Researcher: A cysteine on a loop is the most distinctive residue of this site on the rubredoxin-type Fe(Cys)4 protein from Desulfocurvibacter africanus.

The target is: MTEKTSENMRQALADTSLEAARNSVLAKLAQKSERPNAARLLKALALADEAQARRILALARGKLGGLDDGLRDLAQRKAQEDALRLKQEQALAEGRATEAALFGQILQAGRSHAELLTDPDKSPPVLFVCQICGYLIHTEAPENCPVCQAVRERFDKVE

The starting 90-residue minibinder is: NKSKSFKKKILKQFKKFLKEQLKDAKKIFKNPKDIKEIKKEMKKALKQFKKAIKKIKNKESKKGQEKLKKLLLKFVSYMMSFTQEILDDD

Modelled complex:
């Protein structure tokens, strides 16, 4: 691929990934607003965006390195806590408690991800993921998430 | 006195958060029952926050200030989760 095409592919990946998340949120808002046709459409659009993002990544697989390189890079990124801690402190100093709490949740959930990424082939056969903040635990879905206090019913089982 | 000022700052931040969260919730939630439920939980959370602040000893110290910050973030996280759970509830 040319240099320009490589840049365009990175942008397309970013755009489709952002739109998938955005449309998932809009679908929930439409559902809560009792607009079921709009909600159905937005759910479908989120799925379409995800498919496009995966297809772009599949094409780029050889240029991103193998699985081992990808796991190593992911573990390294999840282990970086200092930047998130600084962002949380800055938000708190500005009186932005919502953003400070969000940075803290990302940091704490990421710590739980990093712990399992040290040896991914020894990851337990069942995992539980908090739908609200992304906290990951392998023993049992707790009564309340230790990061965001969401109830047990908000944990998704992954097996 | 420094602890008194810091405690007041932390409480003010939580109250500001609750006001902003309610303002946003009114834009999102069409059903007045949802707004009523959120308001009720906010009142409960504020009472519990004030009680928890009283239990923190040595509010003037660096350690006390860190406990107050952690307490603020815990309660903010709870209310964010509560409102998100209502949004996600079908």
């Amino acid at each position: 691929m040319t240099e320009k095409t490589s840049e365009n592919m990175r942008q397309a990946l970013a755009d489709t990934s952002l739109e998938a998340a955005r449309n998932s949120v809009l679908a929930k808002l439409a559902q809560k607003s009792e607009r079921p046709n709009a909600a159905r459409l937005l759910k479908a659009l989120a799925l379409a965006d995800e498919a496009q993002a995966r297809r772009i990544l599949a094409l780029a697989r050889g240029k991103l390195g193998g699985l081992d390189d990808g796991l190593r890079d992911l573990a390294q990124r999840k282990a970086q806590e200092d930047a998130l801690r600084l962002k949380q402190e800055q938000a708190l100093a500005e009186g932005r408690a919502t953003e400070a709490a969000l940075f803290g949740q990302i940091l704490q959930a990421g710590r739980s991800h990093a712990e399992l990424l040290t040896d991914p082939d020894k990851s337990p056969p069942v995992l539980f993921v908090c739908q609200i903040c992304g906290y990951l635990i392998h023993t049992e879905a707790p009564e309340n998430c230790p990061v965001c206090q969401a109830v047990r019913e908000r944990f998704d089982k992954v097996e | 006195n420094k602890s008194k000022s810091f405690k007041k700052k932390i409480l003010k931040q939580f109250k500001k958060f609750l006001k902003e969260q309610l303002k946003d919730a009114k834009k999102i939630f069409k059903n007045p029952k949802d707004i009523k439920e959120i308001k009720k939980e906010m009142k409960k959370a504020l009472k519990q926050f004030k009680k928890a602040i009283k239990k923190i000893k040595n509010k003037e110290s660096k350690k006390g200030q860190e406990k107050l910050k952690k307490l603020l973030l815990k309660f903010v996280s709870y209310m964010m989760s509560f409102t998100q759970e209502i949004l996600d509830d079908d």

Modeller: All structures and binding effects here are computed rather than measured, and may be mistaken.

Researcher: The first candidate puts isoleucine in place of the binder's Lys69 and glutamine in place of Glu85, both on helix 3. Lys69 forms a salt bridge with target Glu89 and touches Leu92; Glu85 meets target Ala150, Val151 and Arg154. Does the pair help, hurt or neither?

Modeller: It is predicted to be neutral, so the starting design remains the running best. Ile69 keeps target Leu92 but loses the salt bridge, while Gln85 adds target Ile132. Loss and gain may cancel.

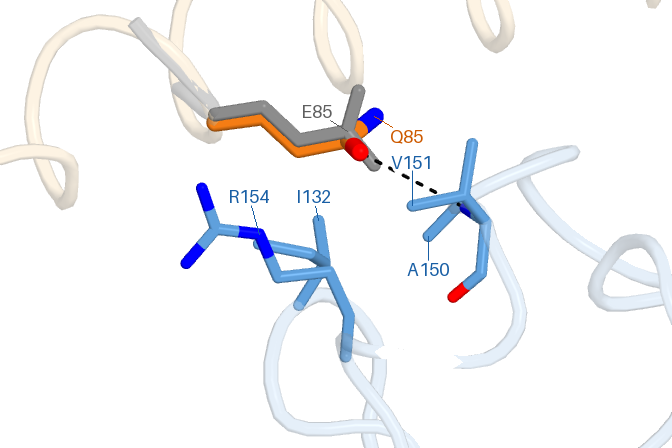
Glutamine (orange) in place of Glu85 (gray), with target Ile132, Ala150, Val151 and Arg154 in blue. Dashes in these pictures mark polar contacts in a single prediction; a bond that most other predictions lack is treated as absent in the text.

Researcher: Take glutamine in place of Glu85 again, with serine in place of Asp89, a loop residue grazing target Lys32 and Arg154. Will the binder engage more strongly?

Modeller: Yes, in the prediction, and this becomes the running best. Gln85 again adds target Ile132 and keeps its hydrogen bond to the Val151 backbone; Ser89 only brushes target Lys32. An uncharged amide may suit the nonpolar Ile132, but neither mutation is isolated.

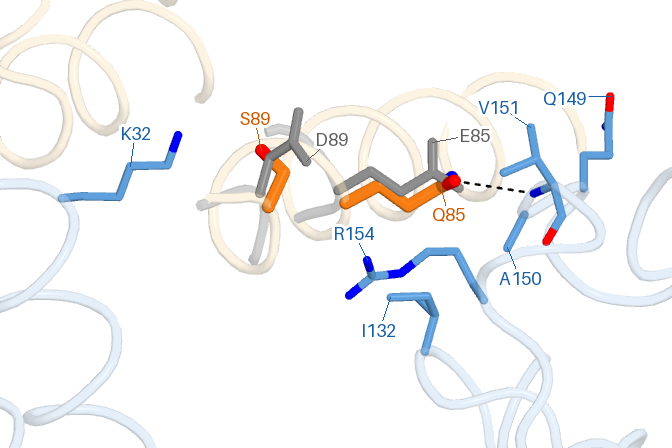
Glutamine in place of Glu85 and serine in place of Asp89, with target Lys32, Ile132, Val151 and Arg154.

Researcher: On helix 1, Lys16 grazes target Gly95 and Phe17 rests on target Thr98. Would arginine in place of Lys16 and glutamine in place of Phe17 leave binding unaffected?

Modeller: No, predicted binding drops, and both are discarded. Both new residues hydrogen-bond to the target's Gly95 backbone, and Gln17 also to Thr98, but binder Leu73 and Val76 lose some contacts. Polar bonds may not repay the loss of an aromatic ring.

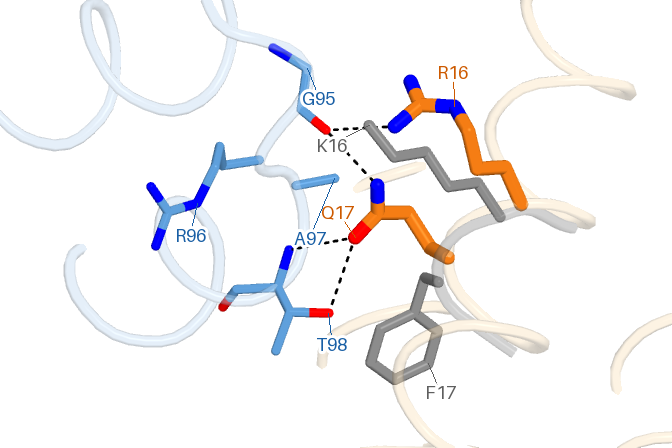
Arginine in place of Lys16 and glutamine in place of Phe17, with target Gly95, Ala97 and Thr98.

Researcher: Late in helix 3, Ile86 bonds through its backbone to target Lys32, and Asp88 pairs with the charge of target Lys28. What do valine in place of Ile86 and isoleucine in place of Asp88 do to the complex's strength?

Modeller: Nothing notable is predicted, so the running best stands. Val86 keeps the backbone bond, and Ile88 lies against target Lys28, Gln131 and Arg154. That packing may offset the lost salt bridge.

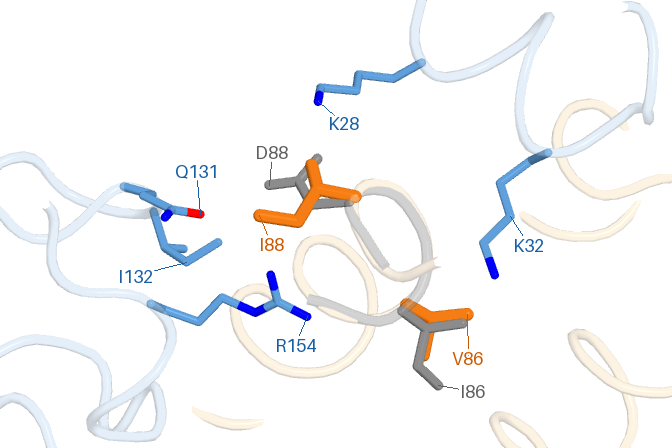
Valine in place of Ile86 and isoleucine in place of Asp88, with target Lys28, Lys32, Gln131 and Arg154.

Researcher: Rate isoleucine in place of Phe17, which touches target Thr98, together with arginine in place of Phe29, a loop residue leaning on target Lys32.

Modeller: They hurt predicted binding badly and are dropped. Ile17 shifts to target Ala97, Arg29 scarcely reaches Lys32, and binder Asp34 loses its salt bridge to that lysine. Charge repulsion could contribute, as could losing either ring.

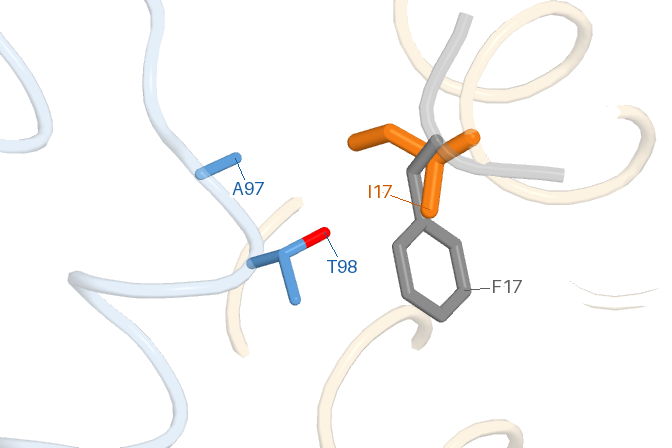
Isoleucine in place of Phe17, with target Ala97 and Thr98.

Researcher: Gln13 on helix 1 only skims target Leu92, Gly95 and Ala97. Will alanine in place of Gln13 tighten the binder's hold?

Modeller: No, it is expected to bind about as strongly, and the running best stays. Ala13 has no stable target contact, suggesting the glutamine contributes little.

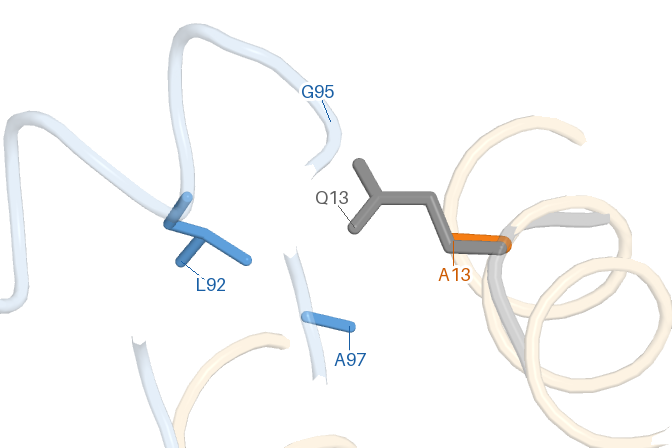
Alanine in place of Gln13, with target Leu92, Gly95 and Ala97.

Researcher: Consider tryptophan in place of Phe17, beside target Thr98, and leucine in place of Asp88, the salt-bridge partner of target Lys28. Is binding unaffected?

Modeller: No, predicted binding rises, and both join the running best. Trp17 hydrogen-bonds to Thr98, while Leu88 lies along Lys28. Tryptophan offers a ring and a hydrogen-bond donor together, and leucine may suit lysine's hydrocarbon stem; either could explain the gain.

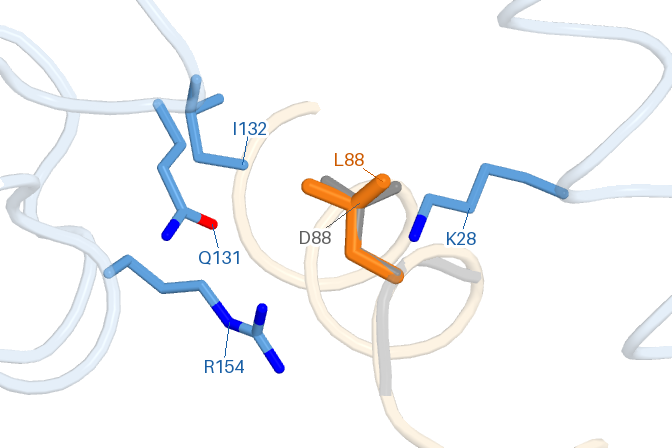
Leucine in place of Asp88, with target Lys28, Gln131, Ile132 and Arg154.

Researcher: Ser81 on helix 3 touches target Cys148 and bonds to its backbone, and Leu88 rests on target Lys28. What do threonine in place of Ser81 and glycine in place of Leu88 do to the complex?

Modeller: They weaken it in the model, so neither stays. Thr81 keeps the Cys148 contacts and adds target Ala150. Gly88 bonds through its backbone to target Arg154 but leaves Lys28. Lost packing or a looser helix end may be responsible, though threonine cannot be cleared.

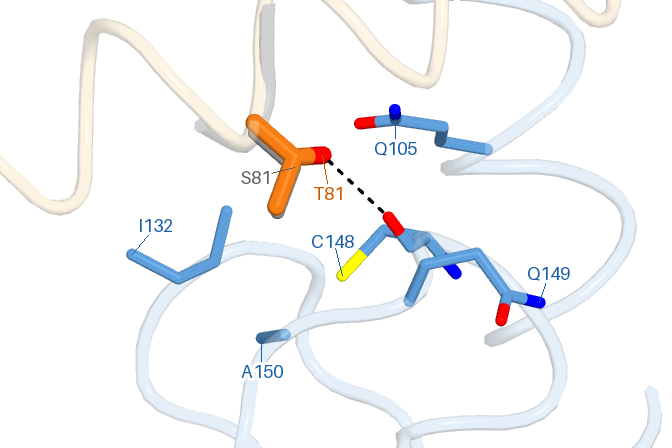
Threonine in place of Ser81, with target Cys148, Gln149 and Ala150.

Researcher: On helix 3, Met80 contacts target Thr98 and Leu102, and Leu87 contacts target Lys28 and Leu29. How do you rate alanine in place of Met80 with glutamine in place of Leu87?

Modeller: The pair hurts predicted binding severely and is rejected. The binder cannot be placed reliably, so its new contacts are unknown. Removing nonpolar bulk from separate patches is a plausible cause.

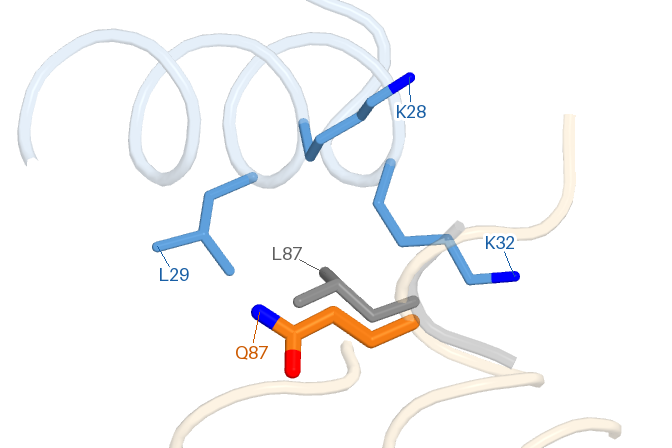
Glutamine in place of Leu87, with target Lys28, Leu29 and Lys32.

Researcher: Binder Ile28 on helix 1 grazes target Leu29; Leu73 on helix 3 sits among target Gln88, Leu92, Ala100 and Ala101. Will valine in place of Ile28 and phenylalanine in place of Leu73 strengthen engagement?

Modeller: No, modelled binding is far weaker, and both are dropped. Phe73 keeps the alanines and reaches target Gly104, but leaves Gln88 and Leu92; binder Lys69 also loses Leu92. The ring may be too bulky, although the valine's share is unknown.

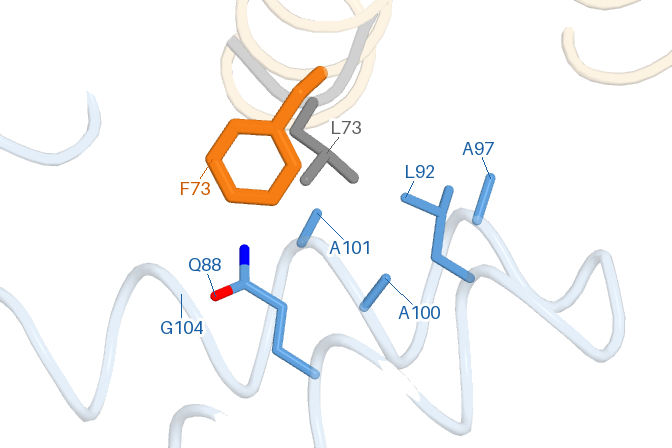
Phenylalanine in place of Leu73, with target Gln88, Leu92, Ala100, Ala101 and Gly104.

Researcher: Gln85 meets target Ile132, Ala150, Val151 and Arg154, and Ser89 now hydrogen-bonds to target Lys32. Would histidine in place of Gln85 and isoleucine in place of Ser89 leave binding unchanged?

Modeller: No, it is predicted to fall, so the running best holds. His85 makes only a hydrogen bond to Arg154, and Ile89 bonds to Lys32 through its backbone. The rigid ring may fit this patch less well than glutamine.

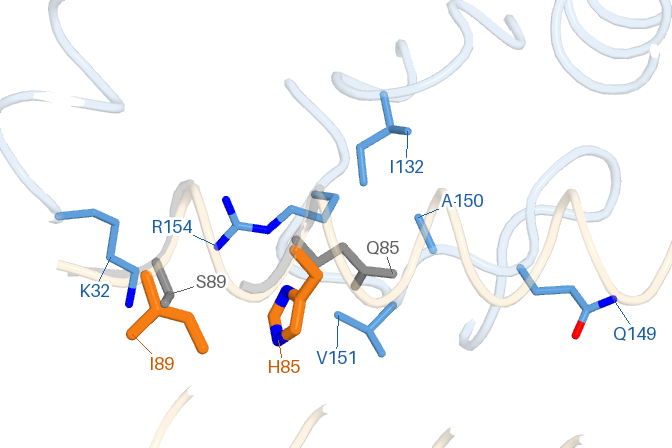
Histidine in place of Gln85 and isoleucine in place of Ser89, with target Lys32, Ile132, Val151 and Arg154.

Researcher: What does glutamine in place of Lys30, a loop residue against target Ser33, do to the complex's strength?

Modeller: Nothing notable in the prediction, and Lys30 stays. Gln30 only brushes Ser33, so that contact seems peripheral.

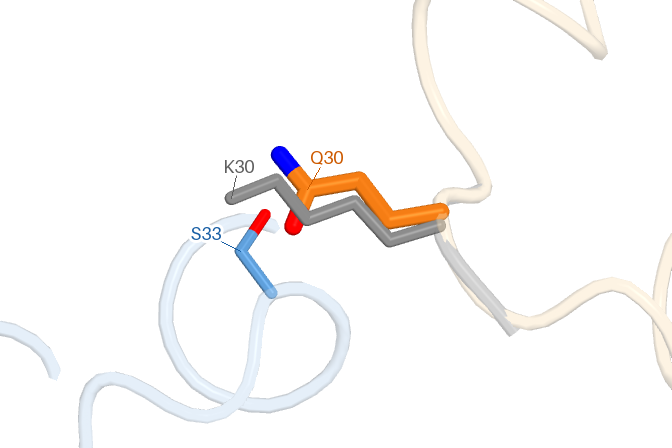
Glutamine in place of Lys30, with target Ser33.

Researcher: Rate glutamine in place of Phe29, which leans on target Lys32, plus glutamine in place of Met80, which touches target Thr98 and Leu102.

Modeller: They hurt computed binding greatly and are discarded. No dependable bound arrangement emerges. Both positions may prefer nonpolar side chains, but this candidate cannot separate them.

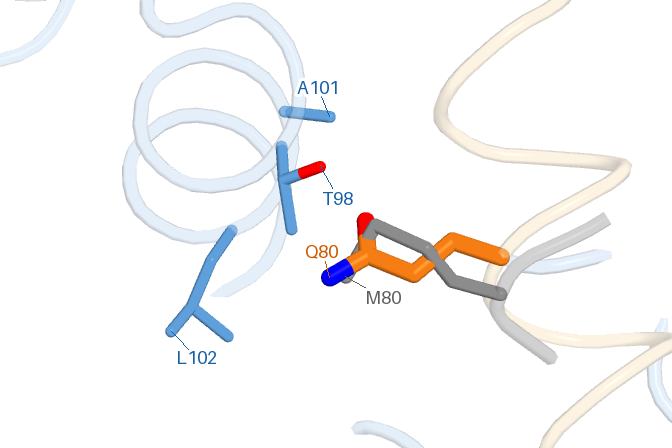
Glutamine in place of Met80, with target Thr98, Ala101 and Leu102.

Researcher: Will isoleucine in place of Met80, against the same target Thr98 and Leu102, let the binder engage more strongly?

Modeller: Yes, predicted binding is stronger, and this becomes the running best. Ile80 touches target Thr98, Ala101, Leu102 and Gln105 only lightly, so the contacts don't explain the gain. Perhaps a shorter, stiffer nonpolar side chain is easier to accommodate.

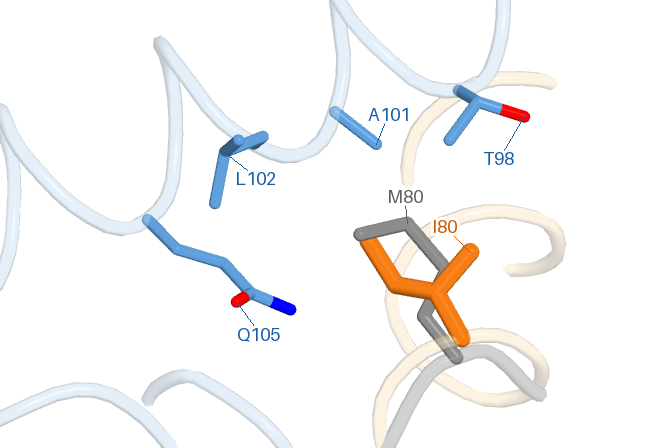
Isoleucine in place of Met80, with target Thr98, Ala101, Leu102 and Gln105.

Researcher: Is it true that leucine in place of Phe29, the ring against target Lys32, leaves binding unaffected?

Modeller: No, binding is expected to drop, and Phe29 stays. The leucine still contacts Lys32, but binder Leu87 loses target Lys28. A flat aromatic face may support the lysine better than a branched chain.

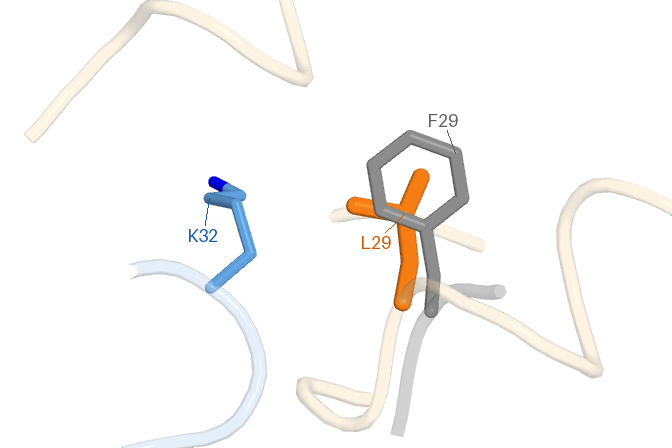
Leucine in place of Phe29, with target Lys32.

Researcher: Val76 on helix 3 sits against target Ala97 and Ala101. What does threonine in place of Val76 do to the complex?

Modeller: It weakens the modelled complex and is not kept. Thr76 touches the same alanines, while binder Leu73 loses target Gln88. The shape is similar, so the likely cost is a hydroxyl facing nonpolar methyl groups.

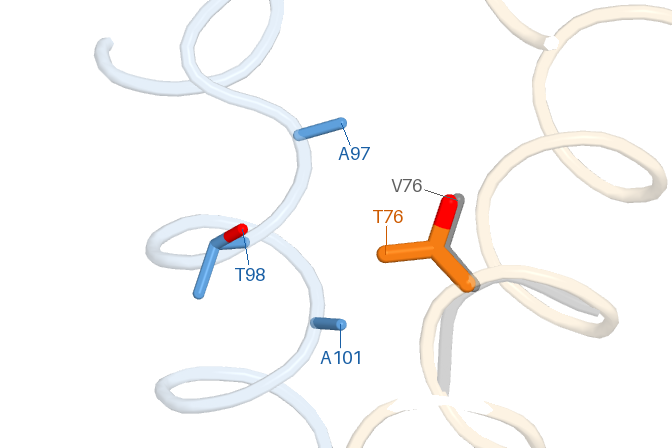
Threonine in place of Val76, with target Ala97, Thr98 and Ala101.

Researcher: Ser77 on helix 3 hydrogen-bonds to target Gln105 through both side chain and backbone. Does glutamate in place of Ser77 help, hurt or neither?

Modeller: It hurts predicted binding sharply, so Ser77 stays. Glu77 lies against Gln105 without those bonds. A long, charged side chain probably fits this close approach poorly.

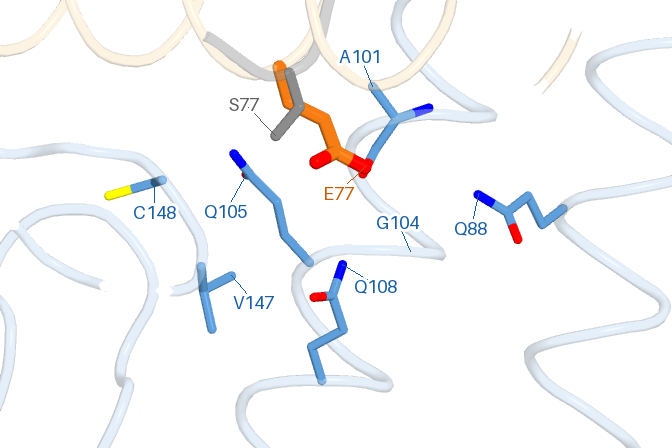
Glutamate in place of Ser77, with target Ala101, Gln105, Val147 and Cys148.

Researcher: Which design is best overall?

Modeller: The one with tryptophan in place of Phe17, isoleucine in place of Met80, glutamine in place of Glu85, leucine in place of Asp88 and serine in place of Asp89. It is predicted to bind far better than the start, with a confidently modelled interface.

Its sequence is: NKSKSFKKKILKQFKKWLKEQLKDAKKIFKNPKDIKEIKKEMKKALKQFKKAIKKIKNKESKKGQEKLKKLLLKFVSYMISFTQQILLSD

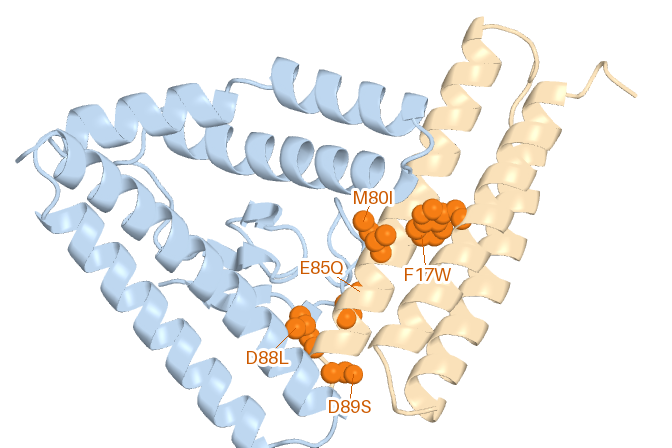
The final complex, with the target pale blue, the binder pale orange and side chains that differ from the start as orange spheres.

Researcher: What does this target want from a binder?

Modeller: The predictions favor an interface carried mainly by helix 3. Single mutations support nonpolar valine at 76 against the target's alanines, small serine at 77 bonding to target Gln105, isoleucine at 80 and, on the loop, aromatic phenylalanine at 29 against target Lys32.

Paired mutations suggest, less firmly, tryptophan at 17 by target Thr98, leucine at 73 by target Leu92, glutamine at 85 by target Ile132 and Val151, leucines at 87 and 88 along target Lys28, and serine at 89. Binder Ser81 stays against target Cys148, while positions 13 and 30 appear tolerant.

The predictions favor avoiding polar replacements at the nonpolar contacts, extra bulk at 73 or 77, and loss of the rings at 17 and 29.